Interviewer: This site mixes greasy side chains with acids, bases and amides, spread over a helix and a neighbouring strand. How does an antibody cover the nonpolar parts without burying polar groups unpartnered?

The target is a DUF493 domain-containing protein from Bacteroidota: MFMQSPQSPFGNNEKLKFPLSYDLKIIVISGNNHDDNKAMCEQIFVKLNVRFSNWRQKESKKGKYTSYTVHVRIIDEMMMKQLYAELNSIPGIKMAI

The starting binder is an antibody Fv: VH: QVQLVQSGGGVVQPGRSLKLSCLASGYTFKYTIINWVKQRPGRGLEWIGRIVPDFDIAHYNQDFKDRFTISRDKSKNTLYLQMNSLRPEDTAVYYCARFFAGAAVDWGQGTLVTVSS VL: DIQMTQSPSTLSASVGDRVTITCKASENGGYELSWYQQKPGKAPKLLIYGDYFEHTGVPSRFSGSGSGTDFTLTISSLQPDDFATYYCGQPYSPASTFGQGTKVEVK

In silico complex, binder last:
């Protein structure tokens, strides 16, 4: 599903204004190490020329999921749609928001 | 433990070709972004290009794009730099480097290429 | 592409000195800047990438600062092992670029 972030700062009646900088959240089913999970996403960022920084992670209380946060800069709507489509197609990613 | 082991350098005449190798171990090769970097004697670091794994997409510094090709053999966990039509100014140490989290976090030992008559 | 301009090109210093190296980017790339140390005959070594990068055997006397286009590497008290060449770098724009280097040598 190709969608804006559910909590987009511009998601009401106003079109998104690019470039956008925000914290992208990626929920992954736990099991792989953190560096591999980040590397899977980074190859997409680099492929699409999405600038990114400041990786953080937090595991769920029961350890079933890991939530990654990474700051991204999205220069236009096409980049945003491609990024979410590519991220959501990665096996083991539960969602990208 | 991550290691990048380089090979394939040597002395060659102008106009000839060389293929450099970078063997990667200690991390998941299929996600790893490896870059090639040139350093002429007594000079700074010059980025050549990278390959983005699983897509086999390469990005190049335009100064090298017409003569140098980056490729990989996933079955051998090895990246290659094919250098064609070599010139004396290509004399340098060539590094492969793993980029991760926005930095060159691991470097190979370097491979010396000498281009002279 | 983002051009990285380092200064100074060469710096003479004594053990115990506070050393400051600057790096200017031609535009704000949105990435933290990385710093590398290189000794003669050796590969570069990642020294600092902003304040995110985990401690990997880098002495606490090294620190990085700055944002946007202006960045600084500081060595609070120079040690004999610190005489080397230092490079700044940015990773993707989509080209990777490095500063031209700063050689820190014995006064």
């Amino acid at each position: 599903m190709f969608m804006q972030s559910p909590q987009s700062p511009f998601g009401n009646n106003e079109k998104l204004k690019f470039p956008l900088s925000y914290d992208l959240k990626i929920i992954v089913i736990s099991g792989n190490n953190h560096d591999d999970n980040k590397a899977m996403c980074e190859q997409i960022f680099v492929k699409l020329n999405v600038r990114f920084s400041n990786w953080r992670q937090k595991e769920s209380k029961k350890g079933k999921y890991t939530s990654y946060t990474v700051h991204v800069r999205i220069i236009d709507e096409m980049m945003m749609k491609q990024l979410y489509a590519e991220l959501n197609s990665i096996p083991g990613i539960k969602m990208a928001i | 433990q991550v290691q990048l082991v380089q090979s394939g350098g040597g002395v060659v005449q102008p106009g000839r070709s060389l293929k450099l190798s970078c063997l990667a171990s200690g991390y998941t090769f299929k996600y790893t972004i490896i870059n090639w970097v040139k350093q002429r004697p007594g000079r700074g670091l010059e980025w050549i290009g990278r390959i983005v794994p699983d897509f086999d997409i390469a990005h190049y510094n335009q100064d090298f794009k017409d003569r140098f090709t980056i490729s990989r053999d996933k079955s051998k966990n090895t990246l290659y730099l094919q250098m064609n039509s070599l010139r004396p100014e290509d004399t340098a140490v060539y590094y492969c480097a793993r980029f991760f989290a926005g930095a060159a976090v691991d470097w190979g030992q370097g491979t010396l290429v000498t281009v002279s008559s | 592409d983002i051009q990285m301009t380092q200064s100074p090109s060469t710096l003479s210093a004594s053990v115990g000195d506070r050393v400051t190296i600057t790096c200017k980017a031609s535009e704000n790339g949105g990435y933290e800047l990385s710093w590398y140390q290189q000794k003669p005959g050796k590969a570069p070594k990642l020294l600092i990438y902003g304040d995110y990068f985990e401690h990997t055997g880098v002495p606490s006397r090294f620190s990085g600062s700055g944002s946007g286009t202006d960045f600084t590497l500081t060595i609070s008290s120079l040690q004999p092992d610190d005489f080397a060449t230092y490079y700044c770098g940015q990773p993707y724009s989509p080209a990777s670029t490095f500063g031209q280097g700063t050689k820190v040598e014995v006064k």

Designer: We can take that one variant at a time. Every structure and binding outcome here is a computed prediction, and none comes from an assay. Binder residues are marked heavy or light and numbered sequentially along each chain. Each variant is built on the best design so far, the template, and compared with it.

Interviewer: Would you label heavy Val52 to His, together with heavy Gly102 to Trp, a gain, a loss or neutral?

Designer: A large predicted loss. Heavy Val52, in CDR-H2, rests against target Gln43, while heavy Gly102, in CDR-H3, grazes target Phe52. With both enlarged, no reliable binding arrangement emerges. Crowding is plausible, but neither change can be blamed alone.

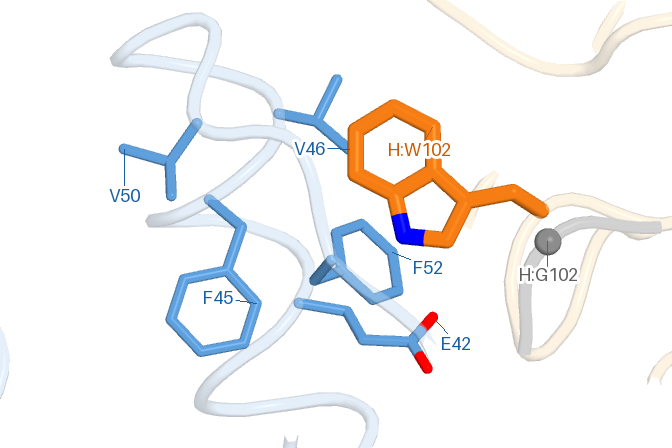
Heavy Gly102 to Trp is overlaid on the template's pose, old residue gray and new orange, with target Glu42, Phe45, Val46, Val50 and Phe52 in blue. Only one of the repeated predictions is pictured each time, with dashes for its possible hydrogen bonds; the text follows the consensus of the predictions, so the two can differ.

Interviewer: Does heavy Tyr31 to Val cost us anything in binding?

Designer: Yes, predicted binding falls sharply. This CDR-H1 tyrosine lies across Asp36, Ala39 and Met40 on the target helix. Valine leaves the docking uncertain, perhaps because its short, branched shape fits that surface poorly.

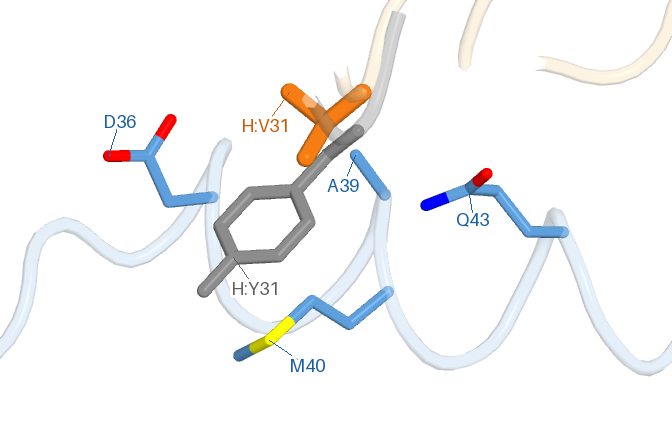
Heavy Tyr31 to Val is shown beside target Asp36, Ala39, Met40 and Gln43.

Interviewer: Does heavy Arg50 to Phe strengthen the hold on the target?

Designer: No, modelled binding gets weaker. The CDR-H2 arginine only brushes target Val46. A hydrophobic ring might seem a natural neighbour for valine, yet the variant cannot be placed with confidence.

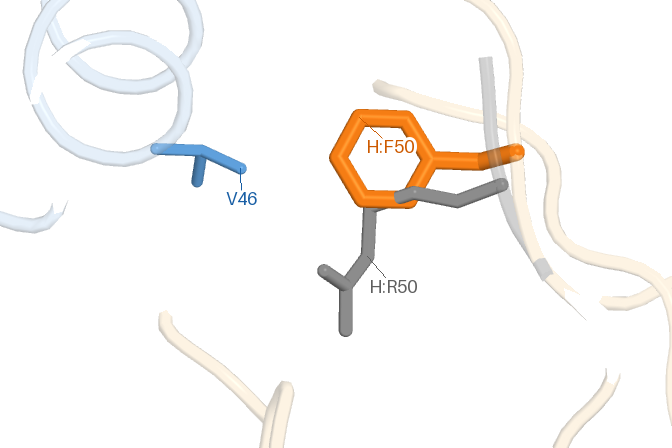
Heavy Arg50 to Phe is overlaid on the template's pose near target Val46.

Interviewer: Consider heavy Arg50 to Ser. Does it raise, lower or preserve binding?

Designer: It lowers predicted binding greatly, again without a dependable pose. Arginine's faint contact doesn't explain why both a ring and a small polar group fare worse. It may support the surrounding antibody loops.

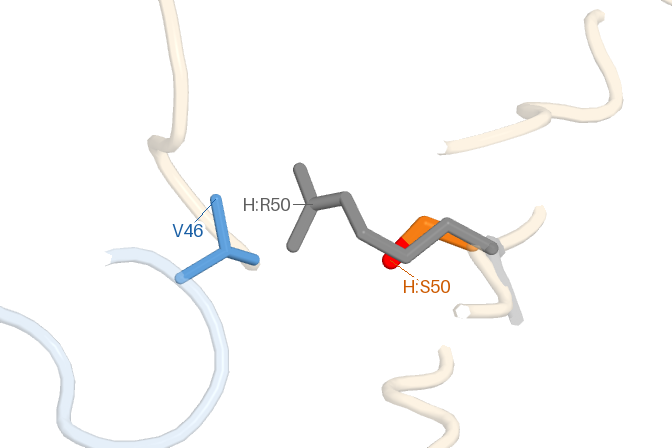
Heavy Arg50 to Ser is laid onto the template's pose beside target Val46.

Interviewer: Does heavy Tyr31 to Leu outperform the template?

Designer: No, it is predicted to underperform badly. Tyrosine's contacts with target Asp36, Ala39 and Met40 give way to an unsettled complex. Leucine reaches farther than valine, but a branched hydrocarbon seems a poor substitute at either length.

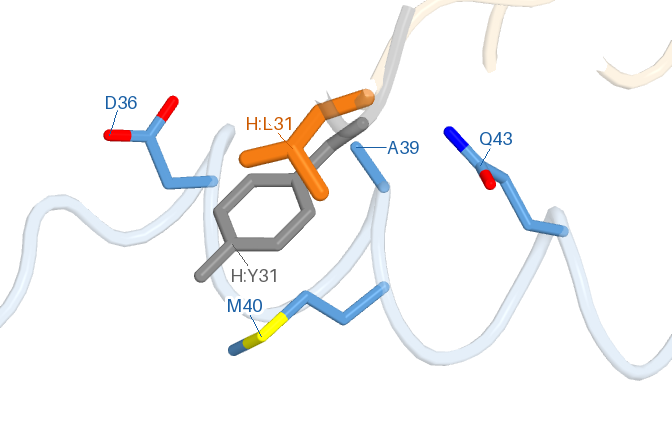
Heavy Tyr31 to Leu appears with target Asp36, Ala39, Met40 and Gln43.

Interviewer: Is heavy Phe100 to Leu a gain, a loss or neutral?

Designer: A predicted gain, and it joins the template. At this CDR-H3 position, both side chains meet target Asp35, Lys38 and Ala39, so the contacts alone don't explain it. Leucine may settle more easily against the alanine and the hydrocarbon stem of the lysine.

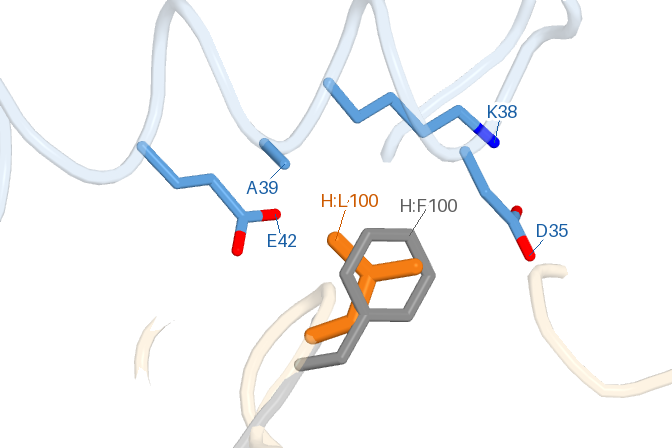
Heavy Phe100 to Leu is shown against target Asp35, Lys38, Ala39 and Glu42.

Interviewer: Does pairing heavy Tyr31 to Ala with heavy Asp54 to Phe cost us anything?

Designer: No, the pair gains predicted binding, and both changes carry forward. In the current template, heavy Tyr31 leans on target Ala39 and Met40, whereas alanine makes a backbone hydrogen bond to target Gln43. In CDR-H2, heavy Asp54 touches that glutamine and also makes a backbone hydrogen bond to it. Phenylalanine keeps the bond and lays its ring on target Met40.

Methionine suits an aromatic partner, so one loop may be taking over that packing from the other. Neither change is isolated, so the credit belongs to the pair.

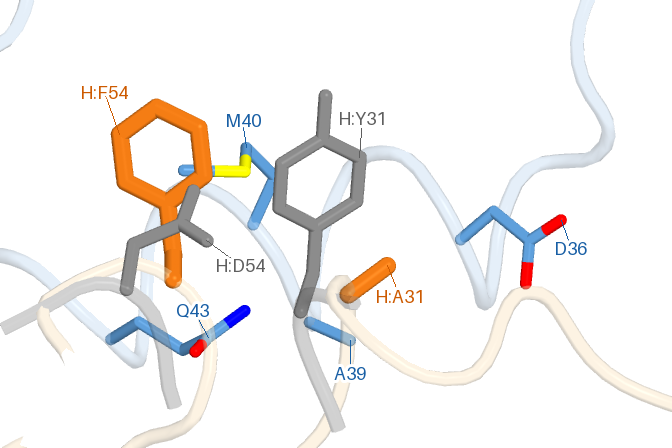
Heavy Tyr31 to Ala and heavy Asp54 to Phe appear with target Asp36, Ala39, Met40 and Gln43.

Interviewer: Does light Tyr92 to Gln strengthen binding?

Designer: No, computed binding gets much weaker. This CDR-L3 tyrosine spans target Val46 and Phe52. Glutamine keeps only the phenylalanine contact, and light Y31's ring, Tyr31 of CDR-L1, loses its own contact with that residue. A broad aromatic face probably covers this nonpolar patch better than a flexible amide.

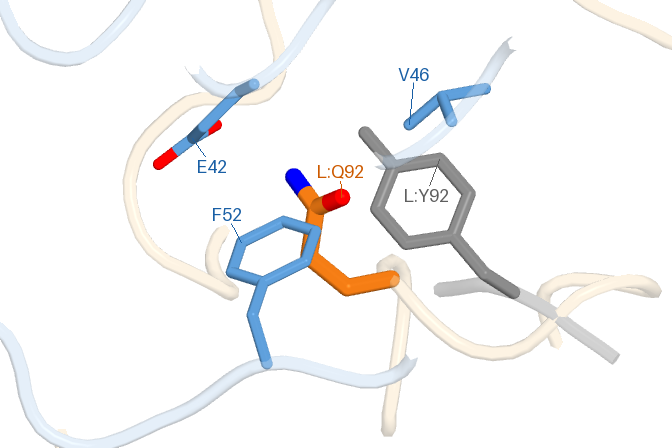
Light Tyr92 to Gln is shown with target Glu42, Val46 and Phe52.

Interviewer: Consider light Ser93 to Leu. Does it raise, lower or preserve binding?

Designer: It lowers predicted binding. Neither residue at this CDR-L3 position touches the target consistently, and light Glu32 even picks up a contact with target Ser53. The contacts leave this loss unexplained.

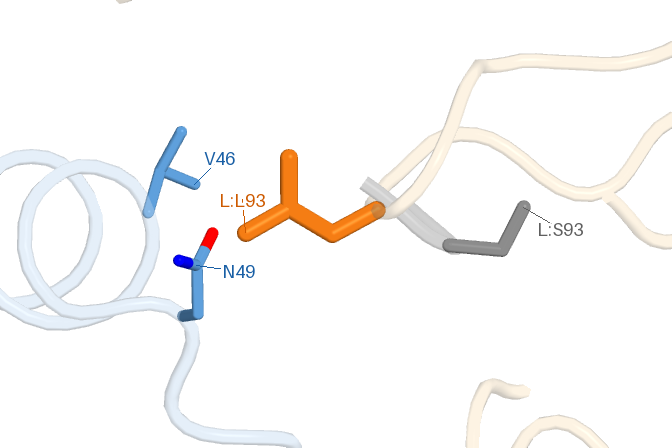
Light Ser93 to Leu is drawn with target Val46 and Asn49.

Interviewer: Does heavy Ile33 to Thr outperform the template?

Designer: No, it falls far behind in the predictions. The CDR-H1 isoleucine sits against target Gln43 and Val46, while threonine yields no trustworthy pose. Both branch close to the backbone, so the likely trouble is a shorter reach and a hydroxyl where hydrocarbon fits better.

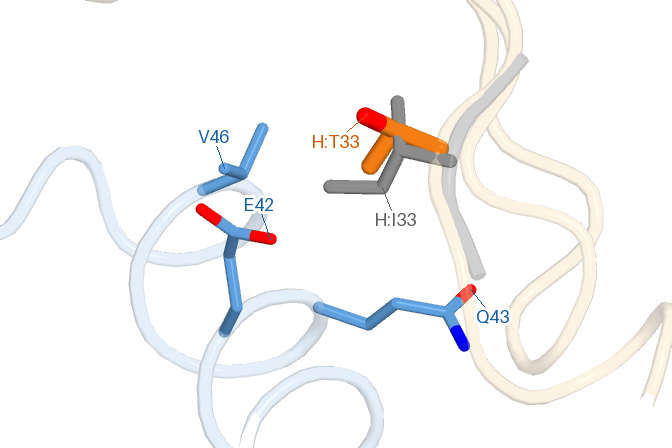
Heavy Ile33 to Thr appears beside target Glu42, Gln43 and Val46.

Interviewer: How would you label heavy Thr28 to Asp: gain, loss or neutral?

Designer: A large predicted loss. The CDR-H1 threonine hydrogen-bonds to target Asp36, and with aspartate the placement becomes uncertain. A carboxylate cannot donate that bond and would probably repel the target's acid.

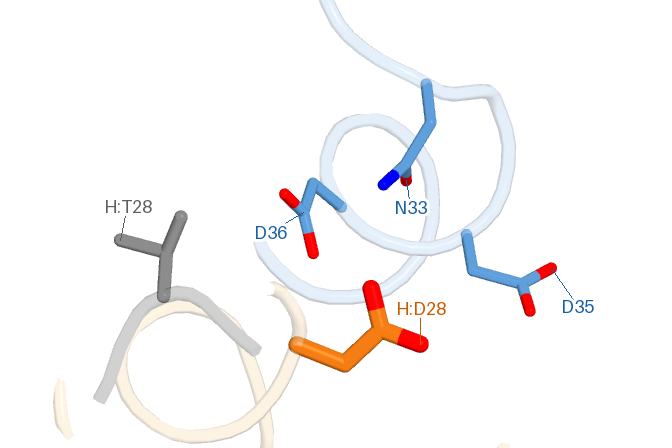
Heavy Thr28 to Asp is overlaid on the template's pose near target Asn33, Asp35 and Asp36.

Interviewer: Does heavy Thr28 to Tyr cost us binding?

Designer: Yes, a great deal is predicted to be lost. Tyrosine touches target Asp36 but loses the hydrogen bond, and a new contact between heavy Ile33 and target Glu42 doesn't compensate. Both replacements suggest that this position needs a donor at threonine's short reach.

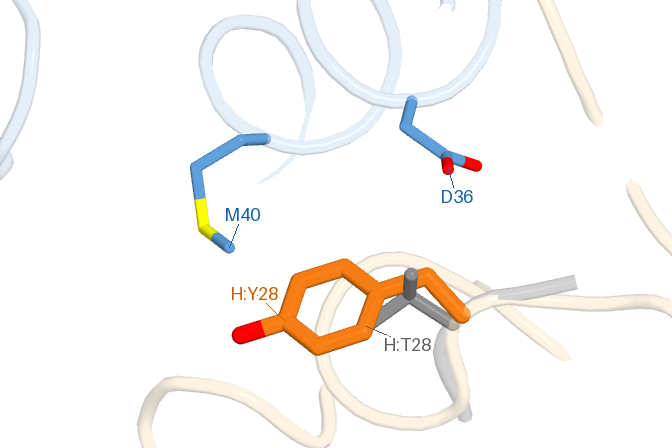
Heavy Thr28 to Tyr is shown with target Asp36 and Met40.

Interviewer: Does heavy Gly102 to Leu strengthen the hold?

Designer: No, expected binding is far weaker. Glycine just skims target Glu42 and Phe52, and leucine leaves no convincing complex. There may be little room here, or the loop may need glycine's backbone freedom. Either reading also fits the earlier variant carrying tryptophan.

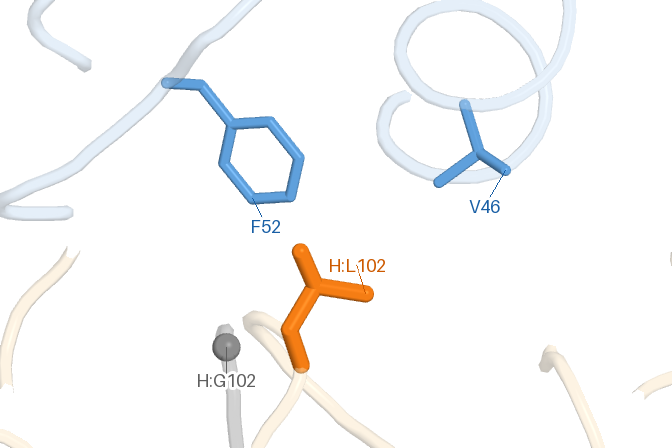
Heavy Gly102 to Leu appears near target Val46 and Phe52.

Interviewer: Take light Tyr31 to Arg. Is binding raised, lowered or preserved?

Designer: Lowered steeply, in the prediction. The tyrosine lies against Arg51 and Phe52 on the target strand, and arginine retains only the first. Heavy Arg50 gains contact with target Val46, and light Glu27 forms a salt bridge with target Arg51, but these aren't enough. Losing aromatic packing while bringing like charges together is a plausible cause.

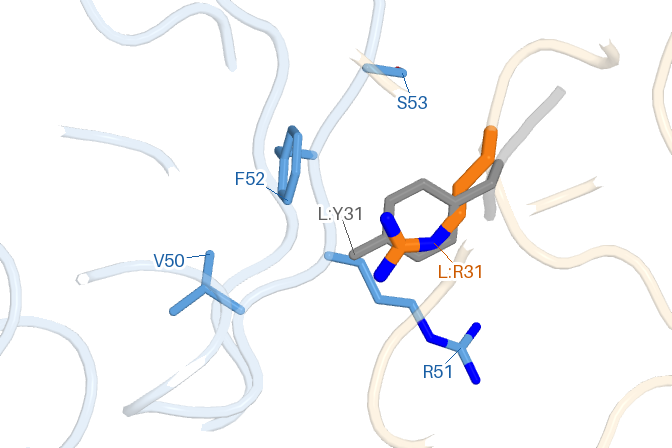
Light Tyr31 to Arg is drawn with target Val50, Arg51, Phe52 and Ser53.

Interviewer: Does heavy Phe55 to Asp outperform the template?

Designer: No, its modelled binding is far worse. The CDR-H2 ring covers target Gln43, Ile44 and Lys47. Aspartate could in principle pair with the lysine, but hardly reaches it.

Its neighbours shift too. Heavy Phe54, Ile57 and His59 lose their contacts with target Met40, Lys47 and Val46, respectively, although heavy Ala31 gains target Ala39 and Met40, and heavy Pro53 gains target Gln43. I infer that the ring's nonpolar packing helps seat the whole loop.

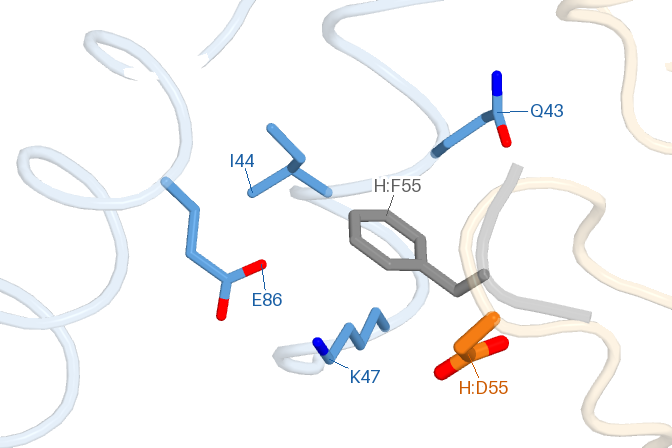
Heavy Phe55 to Asp is shown with target Gln43, Ile44, Lys47 and Glu86.

Interviewer: Is heavy Pro53 to Val a gain, a loss or neutral?

Designer: A predicted gain, and it enters the template. The CDR-H2 proline only grazes target Gln43, whereas valine makes a backbone hydrogen bond to it. Heavy Thr32 gains one as well, and heavy Ala31 settles against target Ala39 and Met40. Meanwhile, heavy Ile33 loses contact with target Gln43, and heavy His59 with target Val46. Proline has no backbone NH, so replacing it may supply a donor and let the loops close around the glutamine.

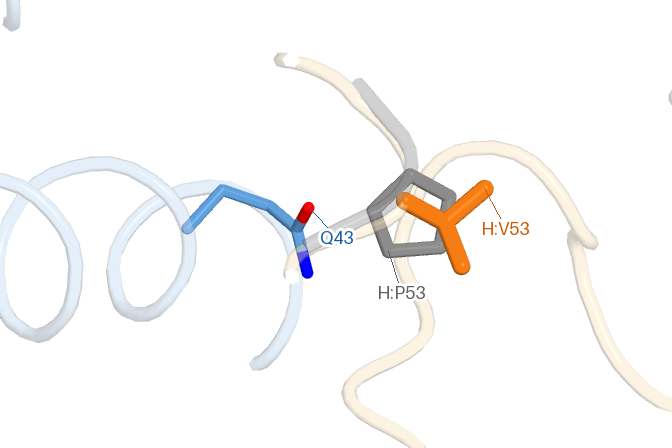
Heavy Pro53 to Val appears beside target Gln43.

Interviewer: Which design is best overall?

Designer: The one carrying heavy Tyr31 to Ala, Pro53 to Val, Asp54 to Phe and Phe100 to Leu, with the light chain unchanged. It is predicted to bind far better than the start, and its interface is modelled with confidence.

Its sequence is: VH: QVQLVQSGGGVVQPGRSLKLSCLASGYTFKATIINWVKQRPGRGLEWIGRIVVFFDIAHYNQDFKDRFTISRDKSKNTLYLQMNSLRPEDTAVYYCARFLAGAAVDWGQGTLVTVSS VL: DIQMTQSPSTLSASVGDRVTITCKASENGGYELSWYQQKPGKAPKLLIYGDYFEHTGVPSRFSGSGSGTDFTLTISSLQPDDFATYYCGQPYSPASTFGQGTKVEVK

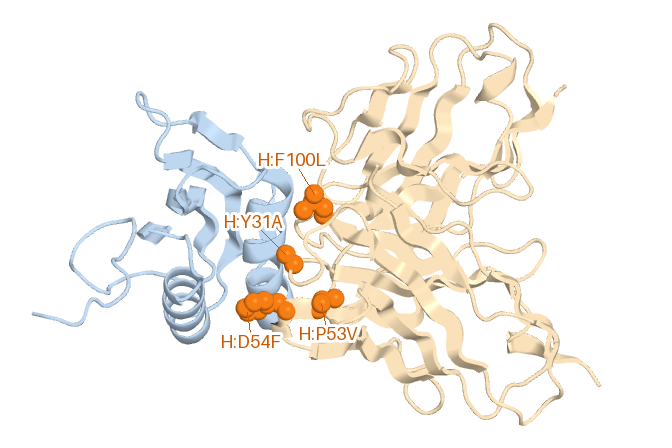
The final complex shows the target in pale blue and the binder in pale orange, with side chains that differ from the start as orange spheres.

Interviewer: What does this target want from a binder?

Designer: The predictions favor backbone hydrogen bonds to target Gln43, here from heavy Ala31, Thr32, Val53 and Phe54, with nonpolar packing around them. That means aromatic rings at heavy 54 and 55 for target Met40, Ile44 and Lys47, isoleucine at heavy 33 for target Val46, and leucine at heavy 100 near target Lys38 and Ala39. Heavy Ala31 and Phe54 are supported only as a pair.

They also favor a short hydroxyl donor at heavy 28 for target Asp36, and tyrosines at light 31 and 92 around target Phe52. Heavy Arg50, heavy Gly102 and light Ser93 look worth keeping despite little direct contact. They argue against acids at heavy 28 or 55, valine or leucine at heavy 31, and trading the interface's hydrophobic anchors for polar side chains, even where an opposite charge sits nearby.